# Reading an antibody interface on an HPt domain, one replacement at a time

The binder covers a mostly greasy surface where helices of the target meet a short loop, with a few polar and charged residues around it. The target is an HPt domain-containing protein from Campylobacterales, and the binder is an antibody Fv, a heavy and a light variable domain.

Target sequence: MKKELPYFDRCFIEMKEMFNLPDDIFFELNDAFFDIAFQQIELLRTALLQKDMEQLILHSHTLKGSSASLRHLTISNLSSEIEDHAKANEPFDYATAIYTLSQNLATLRSQYMNWKPHRQSTHP

Starting binder, heavy then light chain: VH: QVQLQQSGPELEKPGASVKISCKASGYTFTNYTMNWVKQSHGKSLEWIGLIIPIVDFASYNQKFRGKATLTVDKSSSTAYMDLLSLTSEDSAVYFCARNILGSGPLDYWGSGTPVTVSS VL: DIELTQSPAIMSASPGEKVTMTCSASSSVSYMHWYQQKSGTSPKRWIYDTSNLASGVPGRFSGSGSGNSYSLTISSVEAEDDATYYCQQSVKSPWTFGSGTKVEIK

The predicted pose of the binder on its target:
Amino acid sequence: MKKELPYFDRCFIEMKEMFNLPDDIFFELNDAFFDIAFQQIELLRTALLQKDMEQLILHSHTLKGSSASLRHLTISNLSSEIEDHAKANEPFDYATAIYTLSQNLATLRSQYMNWKPHRQSTHP
Amino acid sequence: QVQLQQSGPELEKPGASVKISCKASGYTFTNYTMNWVKQSHGKSLEWIGLIIPIVDFASYNQKFRGKATLTVDKSSSTAYMDLLSLTSEDSAVYFCARNILGSGPLDYWGSGTPVTVSS
Amino acid sequence: DIELTQSPAIMSASPGEKVTMTCSASSSVSYMHWYQQKSGTSPKRWIYDTSNLASGVPGRFSGSGSGNSYSLTISSVEAEDDATYYCQQSVKSPWTFGSGTKVEIK
């Protein structure tokens, strides 16, 4: 029955129920999210190159929080994995994890950019 | 260290207005929402509403529309609540409390601002 | 609005006893949060997303439930557990709290 809705329609329904959020605010939040999230990816890459575990924790925590706030749970879970390993100071393939996070974020942005005009044309 | 520093106690007359502040520190202010919660003397907690600083959008419990107005100043990481047309029923302790948008739990709370409306 | 009804309103317990309090929702919710408040202080996040203990919460606390019925259990109460516990839903606006369960430790 439900699970057939497009991803961003499902995200919007959840956020509307949780926060009583109108369409234009949902668009503003996602627009801002993607701009900031790609900046966070670059900061994670820099932290890794510098072997700066505190910065890995900080930036993965930030991306975890902001993506969760917009119901982008795949991004939040990937970010949480980086944060958890960095806090534990354990061997972990951070380079692959950051790459995977970056690729998932890019795919999500493409879905959003395709969905947004359609939503605007069917719900003026 | 996350802190939510609320303004001090208020004593007001019926019909007055009051503005309560909540200054946030120790975290990225725009990654969280700020909530306001009323606790009447010896009573349960009532959610007044929230404000999302990154987009300056407020959502209200219908019970408090027209009574409360929520605003933020992102440059000082401070949230505000205005209470209008005070009556004795507005006497309570008012808390600010944050959550990560999407997760729902109020993970840090301010110390509370007592408001007393005397007649 | 989703109404949360907590039971009992007040309970007494002796150190070492097991206590359980409930939170009943008027409409189904997918998770529940719990807060502890001691007299004269702010509430503290205690249990979130039904069963996760907040940082610093003793292991004697647990949360469970689904749908319309949630509970908080203290397996062996201690004096420091003397407080009021509130459930809260953040599934649907307006967010709502239960009326609280006051636990008095004798």

Binder residues carry the prefix H: or L:, and residues without a prefix belong to the target. Numbering runs sequentially along each chain, not by an antibody scheme. Structures and effects alike are computed, by comparing how a structure prediction model rates each interface; nothing here is measured.

In the starting model, Phe19 lies at the center. H:Leu50 packs against it, H:Leu101 covers it along with Met15 and Ser69, and L:Trp95 packs on it and on Met18. In CDR-H2, H:Val55 rests on Ile25, Glu28 and Leu29, while H:Phe57 covers Leu21, Pro22 and Ile25. Each step below starts from the incumbent, the best design so far.

## Step 1. H:Ile52 to Val with H:Leu101 to Ile

In the computational model, does this pair of replacements tighten or loosen the complex with the target? It loosens the complex, and the starting design stays the incumbent. In CDR-H2, H:Ile52 only grazes Leu21 and Leu29, and the shorter valine keeps just the touch on Leu29. In CDR-H3, isoleucine holds the same three neighbors as H:Leu101: Met15, Phe19 and Ser69. L:Trp95 also loses its packing on Met18. These small shifts do not fully explain the result.

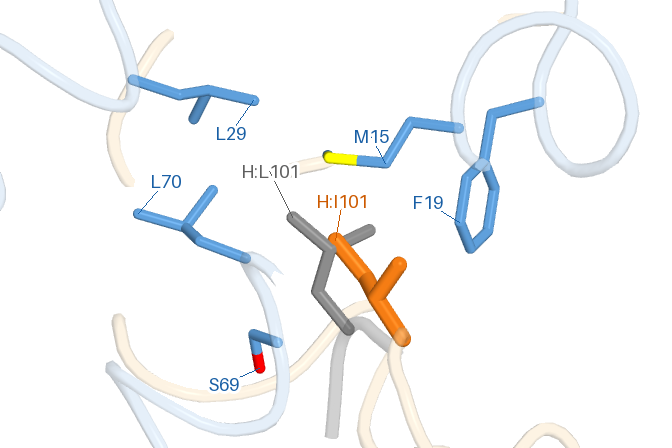
Close-up of H:Leu101 to Ile (old side chain gray, new one orange, target blue) with Met15, Phe19, Leu29, Ser69 and Leu70. Dashes in these pictures mark polar contacts in a single prediction; only those that persist from model to model count as bonds in the text.

## Step 2. H:Tyr27 to Trp with H:Asn31 to Phe

True or false: the variant with both replacements is predicted to bind the target less tightly than the incumbent does. False; it is predicted to bind more tightly, and it becomes the incumbent. Both positions are in CDR-H1. Residue 27 has no steady target contact before or after. H:Asn31 merely brushes Thr62 and Ser66, whereas H:Phe31 packs among Leu29, Ala32, Phe33, Ile36, Ser66 and Leu70, and its backbone hydrogen-bonds to Ser69. H:Thr33 now packs on Phe19 too. A likely reason is that a large aromatic ring suits this greasy patch better than a polar amide.

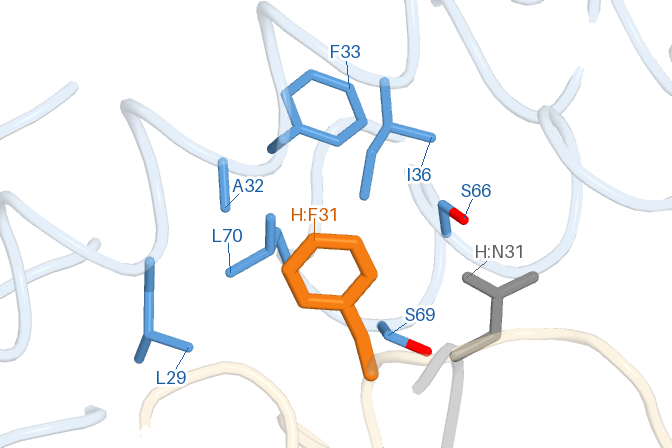
Close-up of H:Asn31 to Phe with Leu29, Ala32, Phe33, Ile36, Ser66, Ser69 and Leu70.

## Step 3. H:Thr33 to Tyr with H:Gly102 to Glu

Determine whether predicted binding rises after these two replacements. No, it falls, and the incumbent is kept. H:Tyr33 in CDR-H1 keeps the packing on Phe19, adds Ser69, and its side chain hydrogen-bonds to the Ser69 backbone. In CDR-H3, H:Gly102 makes backbone hydrogen bonds to Ser69 and Arg71; H:Glu102 gives up both and just skims Ala68, Arg71 and Leu73. H:Phe31 meanwhile loses Leu29, Ala32 and Leu70, though H:Ile52 gains Leu29. The new contacts at 33 apparently do not make up for the losses, but the pair leaves the blame unassigned.

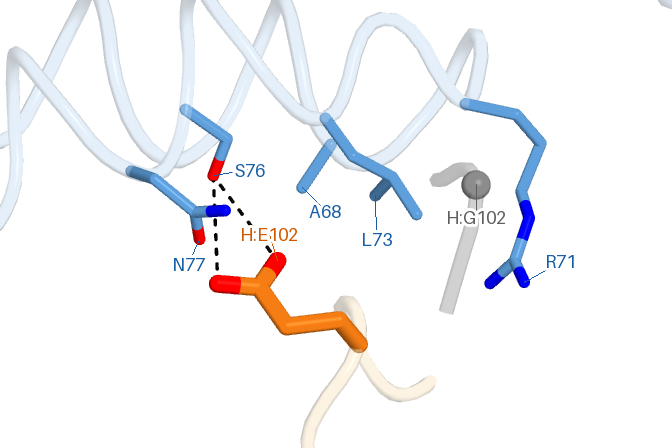
Close-up of H:Gly102 to Glu, the old binder laid onto the new pose, with Ala68, Arg71, Leu73, Ser76 and Asn77.

## Step 4. H:Leu101 to Phe with H:Ser103 to Gly

In the computational model, does this CDR-H3 pair tighten or loosen the complex? It loosens it, so the incumbent stands. H:Leu101 packs on Met15, Phe19 and Leu29. The larger H:Phe101 leaves Met15 and Phe19 for Leu29, Phe33, Ser66 and Leu70, which is ground H:Phe31 already covers, and H:Phe31 loses Leu29, Ala32 and Phe33. The two rings may be competing for one patch. Residue 103 makes only light contact either way, and H:Ile100 gains packing on Gly65.

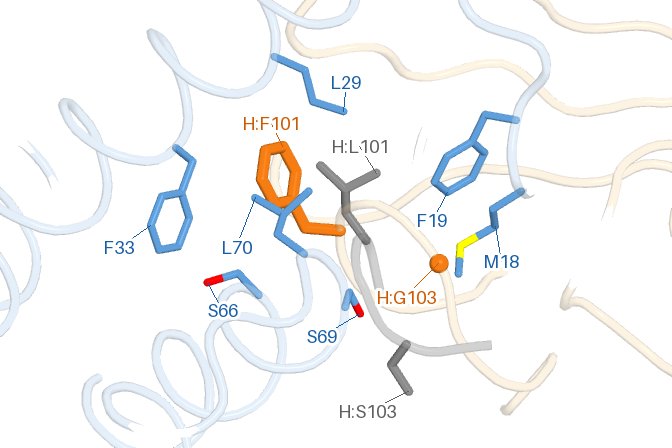
Close-up of H:Leu101 to Phe and H:Ser103 to Gly, the old binder laid onto the new pose, with Met18, Phe19, Leu29, Phe33, Ser66, Ser69 and Leu70.

## Step 5. H:Leu50 to Arg with H:Gly102 to Asp

True or false: this variant is predicted to bind the target less tightly than the incumbent does. True, and by a large margin; the incumbent remains. H:Leu50 packs on Phe19, and H:Gly102 has its backbone bonds to Ser69 and Arg71. For the variant, the model finds no placement it trusts, so there are no new contacts to read. Putting a charged arginine where leucine meets a phenylalanine is a plausible cause, but the aspartate could equally be responsible.

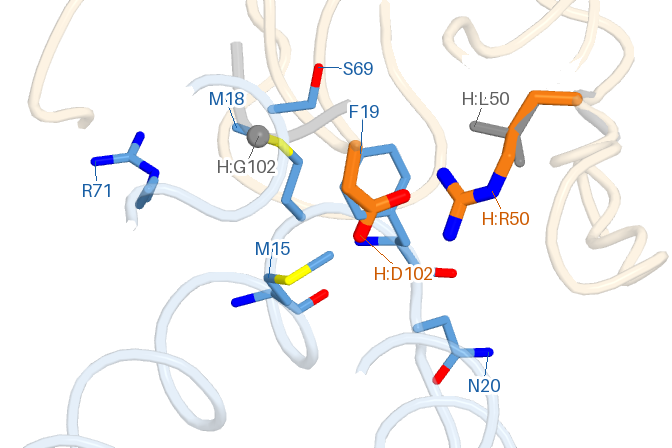
Close-up of H:Gly102 to Asp and H:Leu50 to Arg, the variant laid onto the earlier design's pose, with Met15, Met18, Phe19, Asn20, Ser69 and Arg71.

## Step 6. H:Ile52 to Val with L:Ser93 to Arg

Determine whether predicted binding rises after this pair. No, it falls sharply, and the incumbent is unchanged. H:Val52 again keeps only a faint touch on Leu29. In CDR-L3, L:Ser93 shares a backbone-to-backbone hydrogen bond with Glu17. L:Arg93 loses it, packing on Met18, Phe19 and Asn20 instead, while L:Trp95 lets go of Met18. Losing the bond to Glu17 may be part of the cost.

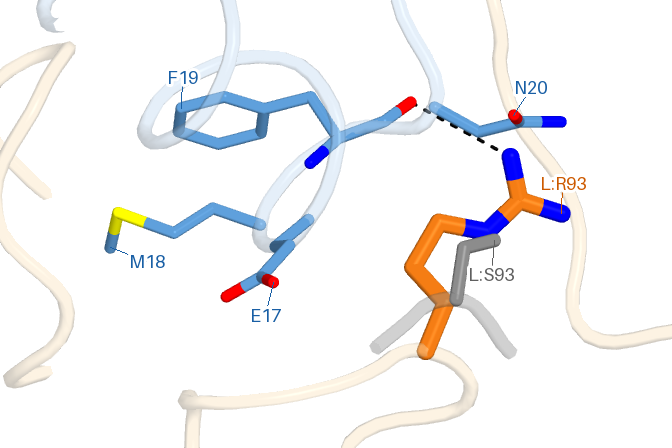
Close-up of L:Ser93 to Arg with Glu17, Met18, Phe19 and Asn20.

## Step 7. H:Phe31 to Val with H:Ile100 to Asn

In the computational model, do these replacements tighten or loosen the complex? They loosen it greatly, and the incumbent holds. H:Phe31 gives up its whole set of packing partners and its backbone bond; H:Val31 only grazes Ser69. In CDR-H3, H:Ile100 packs on Ser69, but H:Asn100 makes just faint contact with Gly65 and Ser69. Valine is probably too small to fill the space the ring occupied.

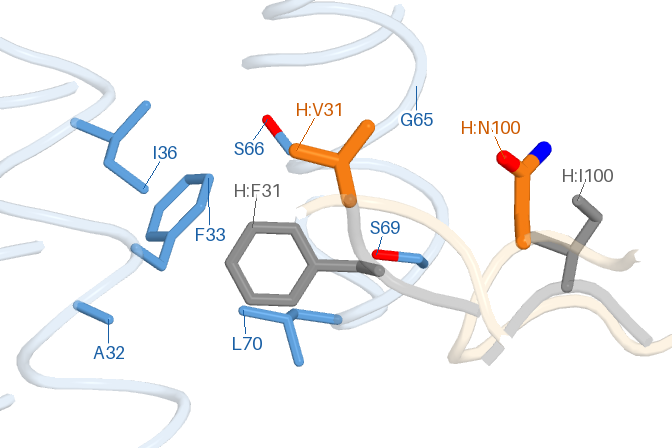
Close-up of H:Phe31 to Val and H:Ile100 to Asn with Ala32, Phe33, Ile36, Gly65, Ser66, Ser69 and Leu70.

## Step 8. H:Phe29 to Ser with H:Ile100 to Asn

True or false: this variant is predicted to bind less tightly than the incumbent does. False; tighter binding is predicted, and the variant becomes the incumbent. The contacts do not show why. H:Phe29, in CDR-H1, barely reaches Ser66, and H:Ser29 has no steady contact at all. H:Asn100 again trades packing on Ser69 for a light touch. Since the same asparagine is in this pair and the previous one, the valine at 31 becomes the likelier culprit there.

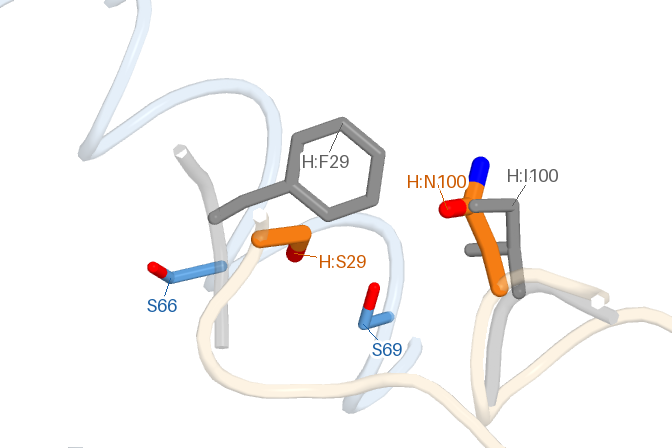
Close-up of H:Ile100 to Asn and H:Phe29 to Ser with Ser66 and Ser69.

## Step 9. H:Leu50 to Phe with H:Phe57 to Leu

Determine whether predicted binding rises after this CDR-H2 pair. No, it drops a long way, and the incumbent stays. H:Phe50 keeps Phe19 and adds Leu21. H:Leu57 keeps Pro22 and Ile25 but loses Leu21, which H:Ile52 picks up. The hydrogen bond from the H:Ser59 side chain to the Phe19 backbone disappears. Leucine's smaller, non-aromatic side chain may cover this edge less well, though the pair does not isolate it.

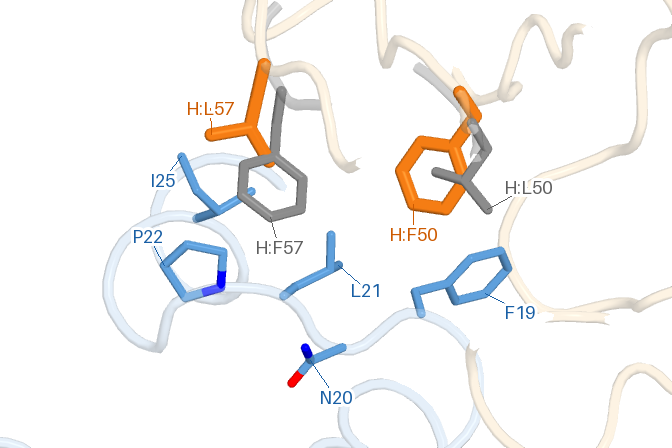
Close-up of H:Phe57 to Leu and H:Leu50 to Phe with Phe19, Asn20, Leu21, Pro22 and Ile25.

## Step 10. H:Leu101 to Gln with L:Lys92 to Ser

In the computational model, does this pair tighten or loosen the complex? It loosens it severely, leaving the incumbent in place. The binder also settles in a different pose. H:Leu101 packs on Met15, Phe19 and Leu29, whereas H:Gln101 only skims Glu17 and Met18. In CDR-L3, L:Lys92 lightly touches Glu17 and Met18, and L:Ser92 lightly touches Asp24. A polar glutamine is a poor match for the greasy site leucine fills, which may be why the pose moves.

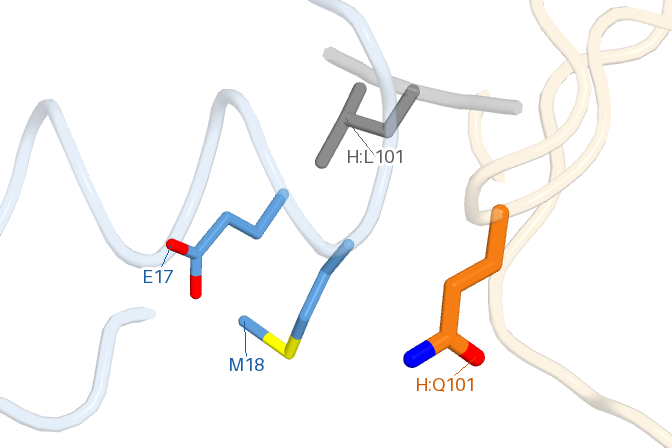
Close-up of H:Leu101 to Gln, the old binder laid onto the new pose, with Glu17 and Met18.

## Step 11. H:Phe57 to Leu with L:Ser93 to Tyr

True or false: this variant is predicted to bind less tightly than the incumbent does. True, and much less tightly; the incumbent is retained. At stake are H:Phe57's packing on Leu21, Pro22 and Ile25 and L:Ser93's backbone bond with Glu17. The model gives no trustworthy placement for the variant, so neither residue's new role can be described. H:Leu57 has now appeared in two badly weakened pairs, which hints at leucine but does not prove it.

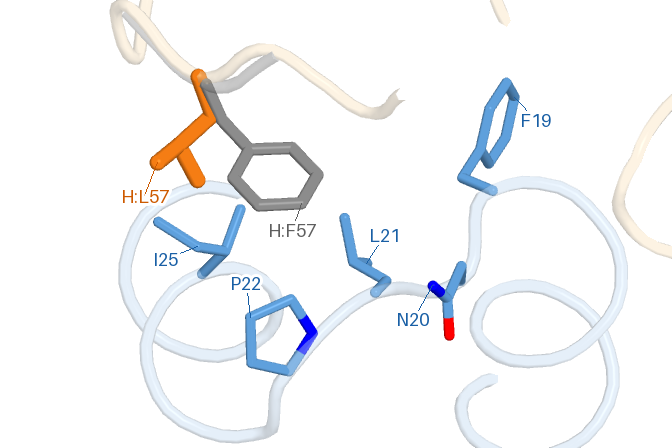
Close-up of H:Phe57 to Leu, the variant laid onto the earlier design's pose, with Phe19, Asn20, Leu21, Pro22 and Ile25.

## Step 12. H:Val55 to Glu with H:Gly102 to Arg

Determine whether predicted binding rises after these replacements. No, it falls heavily, and the incumbent carries on. H:Val55 packs on Ile25, Glu28 and Leu29, and H:Gly102 holds its backbone bonds to Ser69 and Arg71. Once more the model cannot place the variant reliably. Glutamate at 55 would bring a negative charge toward the like-charged Glu28, a probable handicap, but the arginine's share is unknown.

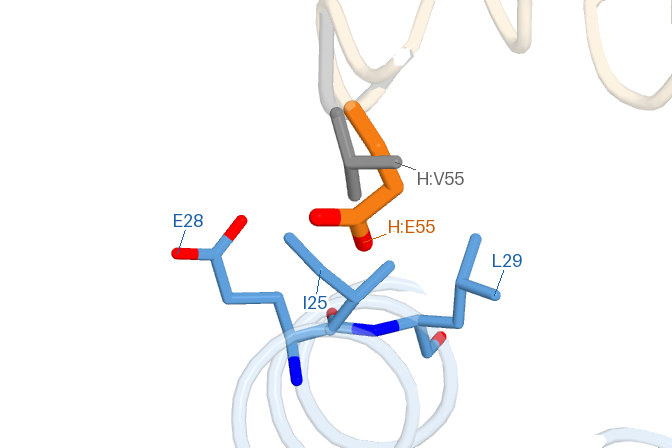
Close-up of H:Val55 to Glu, the variant laid onto the earlier design's pose, with Ile25, Glu28 and Leu29.

## Step 13. H:Phe31 to Leu with H:Phe57 to Asn

In the computational model, does this pair tighten or loosen the complex? It loosens it by a wide margin, and the incumbent is kept. H:Leu31 retains Phe33, Ile36 and Ser66 but loses Leu29, Ala32, Leu70 and the backbone bond to Ser69. H:Asn57 keeps Leu21 and Ile25 without Pro22. H:Ile52 and H:Ser59 gain packing nearby, while H:Gly102 loses its bond to Arg71. Two aromatic rings give way to smaller side chains, and the gains evidently do not compensate.

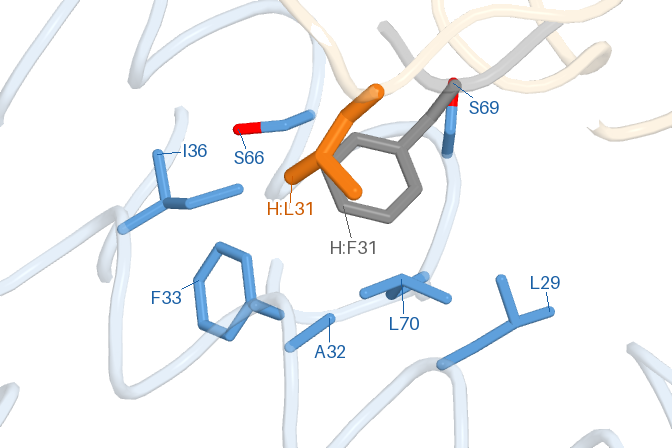
Close-up of H:Phe31 to Leu with Leu29, Ala32, Phe33, Ile36, Ser66, Ser69 and Leu70.

## Step 14. H:Val55 to Ser with H:Phe57 to Ile

True or false: this variant is predicted to bind the target less tightly than the incumbent does. True, it binds less tightly in the model, so the incumbent stays. H:Ser55 only brushes Ile25 and Glu28 and loses Leu29. H:Ile57 keeps Leu21 and Ile25 but not Pro22. H:Ile52 gains Leu21 and Leu29, and H:Ser59 gains Leu21, without rescuing the result. Serine is smaller and more polar than valine, which may suit this greasy spot less.

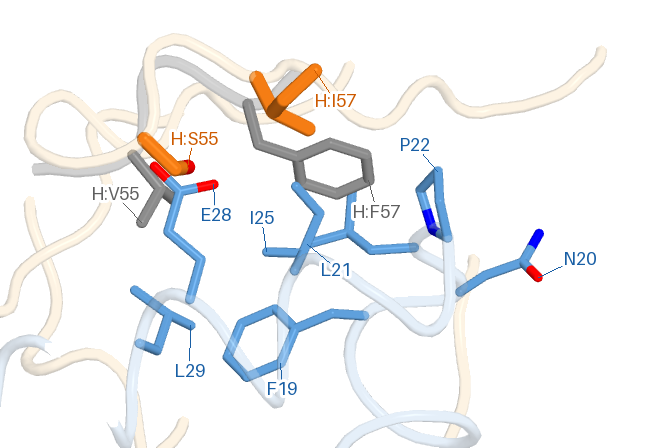
Close-up of H:Phe57 to Ile and H:Val55 to Ser with Phe19, Asn20, Leu21, Pro22, Ile25, Glu28 and Leu29.

## Step 15. H:Leu50 to Tyr with H:Gly102 to Ser

Determine whether predicted binding rises after this pair. Yes, it rises, and the variant becomes the incumbent. H:Tyr50 still packs on Phe19, and its side chain adds a hydrogen bond to the Phe19 backbone, while H:Ser59 loses its own. H:Ser102 gives up glycine's backbone bonds for light touches on Met18, Phe19 and Arg71, but the backbone of H:Asn100 now bonds to Ser69. H:Asn99 gains Phe19, H:Ile52 gains Leu29, and H:Leu101 drops Met15. Tyrosine's mix of aromatic ring and polar hydroxyl plausibly helps.

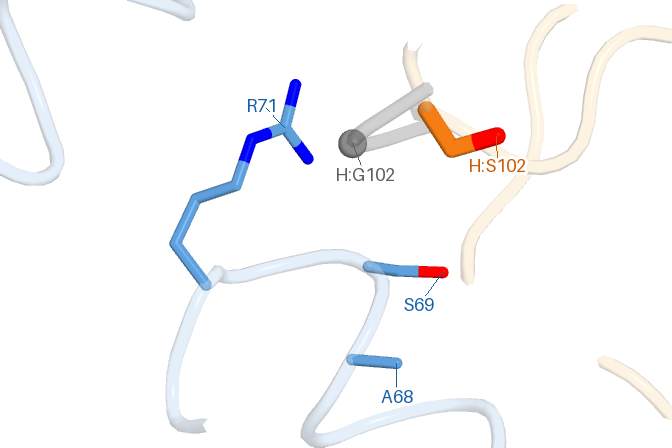
Close-up of H:Gly102 to Ser with Ala68, Ser69 and Arg71.

## Step 16. H:Ser103 to Met with L:Ser93 to Tyr

In the computational model, does this pair tighten or loosen the complex? Neither; predicted binding is about the same, and the incumbent is not replaced. H:Met103 packs on Met18, where H:Ser103 only grazed it and Arg71. L:Tyr93 keeps what L:Ser93 has: the backbone bond with Glu17 and packing on Phe19 and Asn20. H:Asn99 loses Phe19, which may offset the methionine's gain.

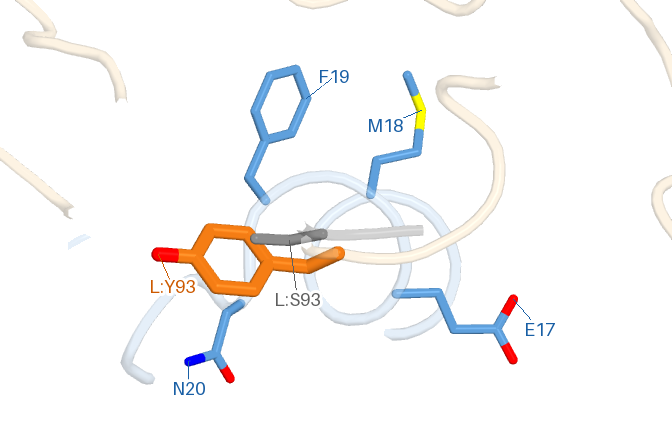
Close-up of L:Ser93 to Tyr with Glu17, Met18, Phe19 and Asn20.

## The best design and what this target wants

The best design is the incumbent from Step 15, predicted to bind far better than the start, with a confidently modelled interface. It carries H:Tyr27 to Trp, H:Phe29 to Ser, H:Asn31 to Phe, H:Leu50 to Tyr, H:Ile100 to Asn and H:Gly102 to Ser.

Final binder, heavy then light chain: VH: QVQLQQSGPELEKPGASVKISCKASGWTSTFYTMNWVKQSHGKSLEWIGYIIPIVDFASYNQKFRGKATLTVDKSSSTAYMDLLSLTSEDSAVYFCARNNLSSGPLDYWGSGTPVTVSS VL: DIELTQSPAIMSASPGEKVTMTCSASSSVSYMHWYQQKSGTSPKRWIYDTSNLASGVPGRFSGSGSGNSYSLTISSVEAEDDATYYCQQSVKSPWTFGSGTKVEIK

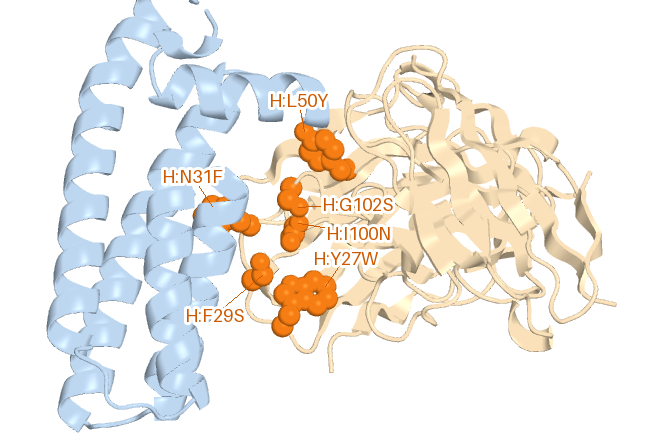
The whole final complex, target pale blue and binder pale orange, with side chains that differ from the start as orange spheres.

The predictions favor a greasy, partly aromatic binder face. At H:31, phenylalanine fills the patch formed by Leu29, Ala32, Phe33, Ile36 and Leu70; valine and leucine both appear in much weaker pairs. At H:50, the predictions favor tyrosine, which packs on Phe19 and bonds to its backbone; arginine and phenylalanine appear only in losing pairs. H:57 favors phenylalanine against Pro22 and Ile25, since leucine, asparagine and isoleucine all come with losses. H:55 favors valine over serine or glutamate, and H:101 favors leucine over isoleucine, phenylalanine or glutamine.

H:102 seems to want something small and uncharged: glutamate, aspartate and arginine all sit in losing pairs, while serine is in a winning one. At L:93, keeping the backbone bond with Glu17 looks more important than the side chain, as tyrosine is tolerated in the pair that preserves it. L:Trp95, never replaced, steadily covers Phe19.

What to avoid, then, is charge at H:50, H:55 or H:102, and shrinking the rings at H:31 and H:57. Because every step changes two residues at once, these are leanings to test singly, not settled rules.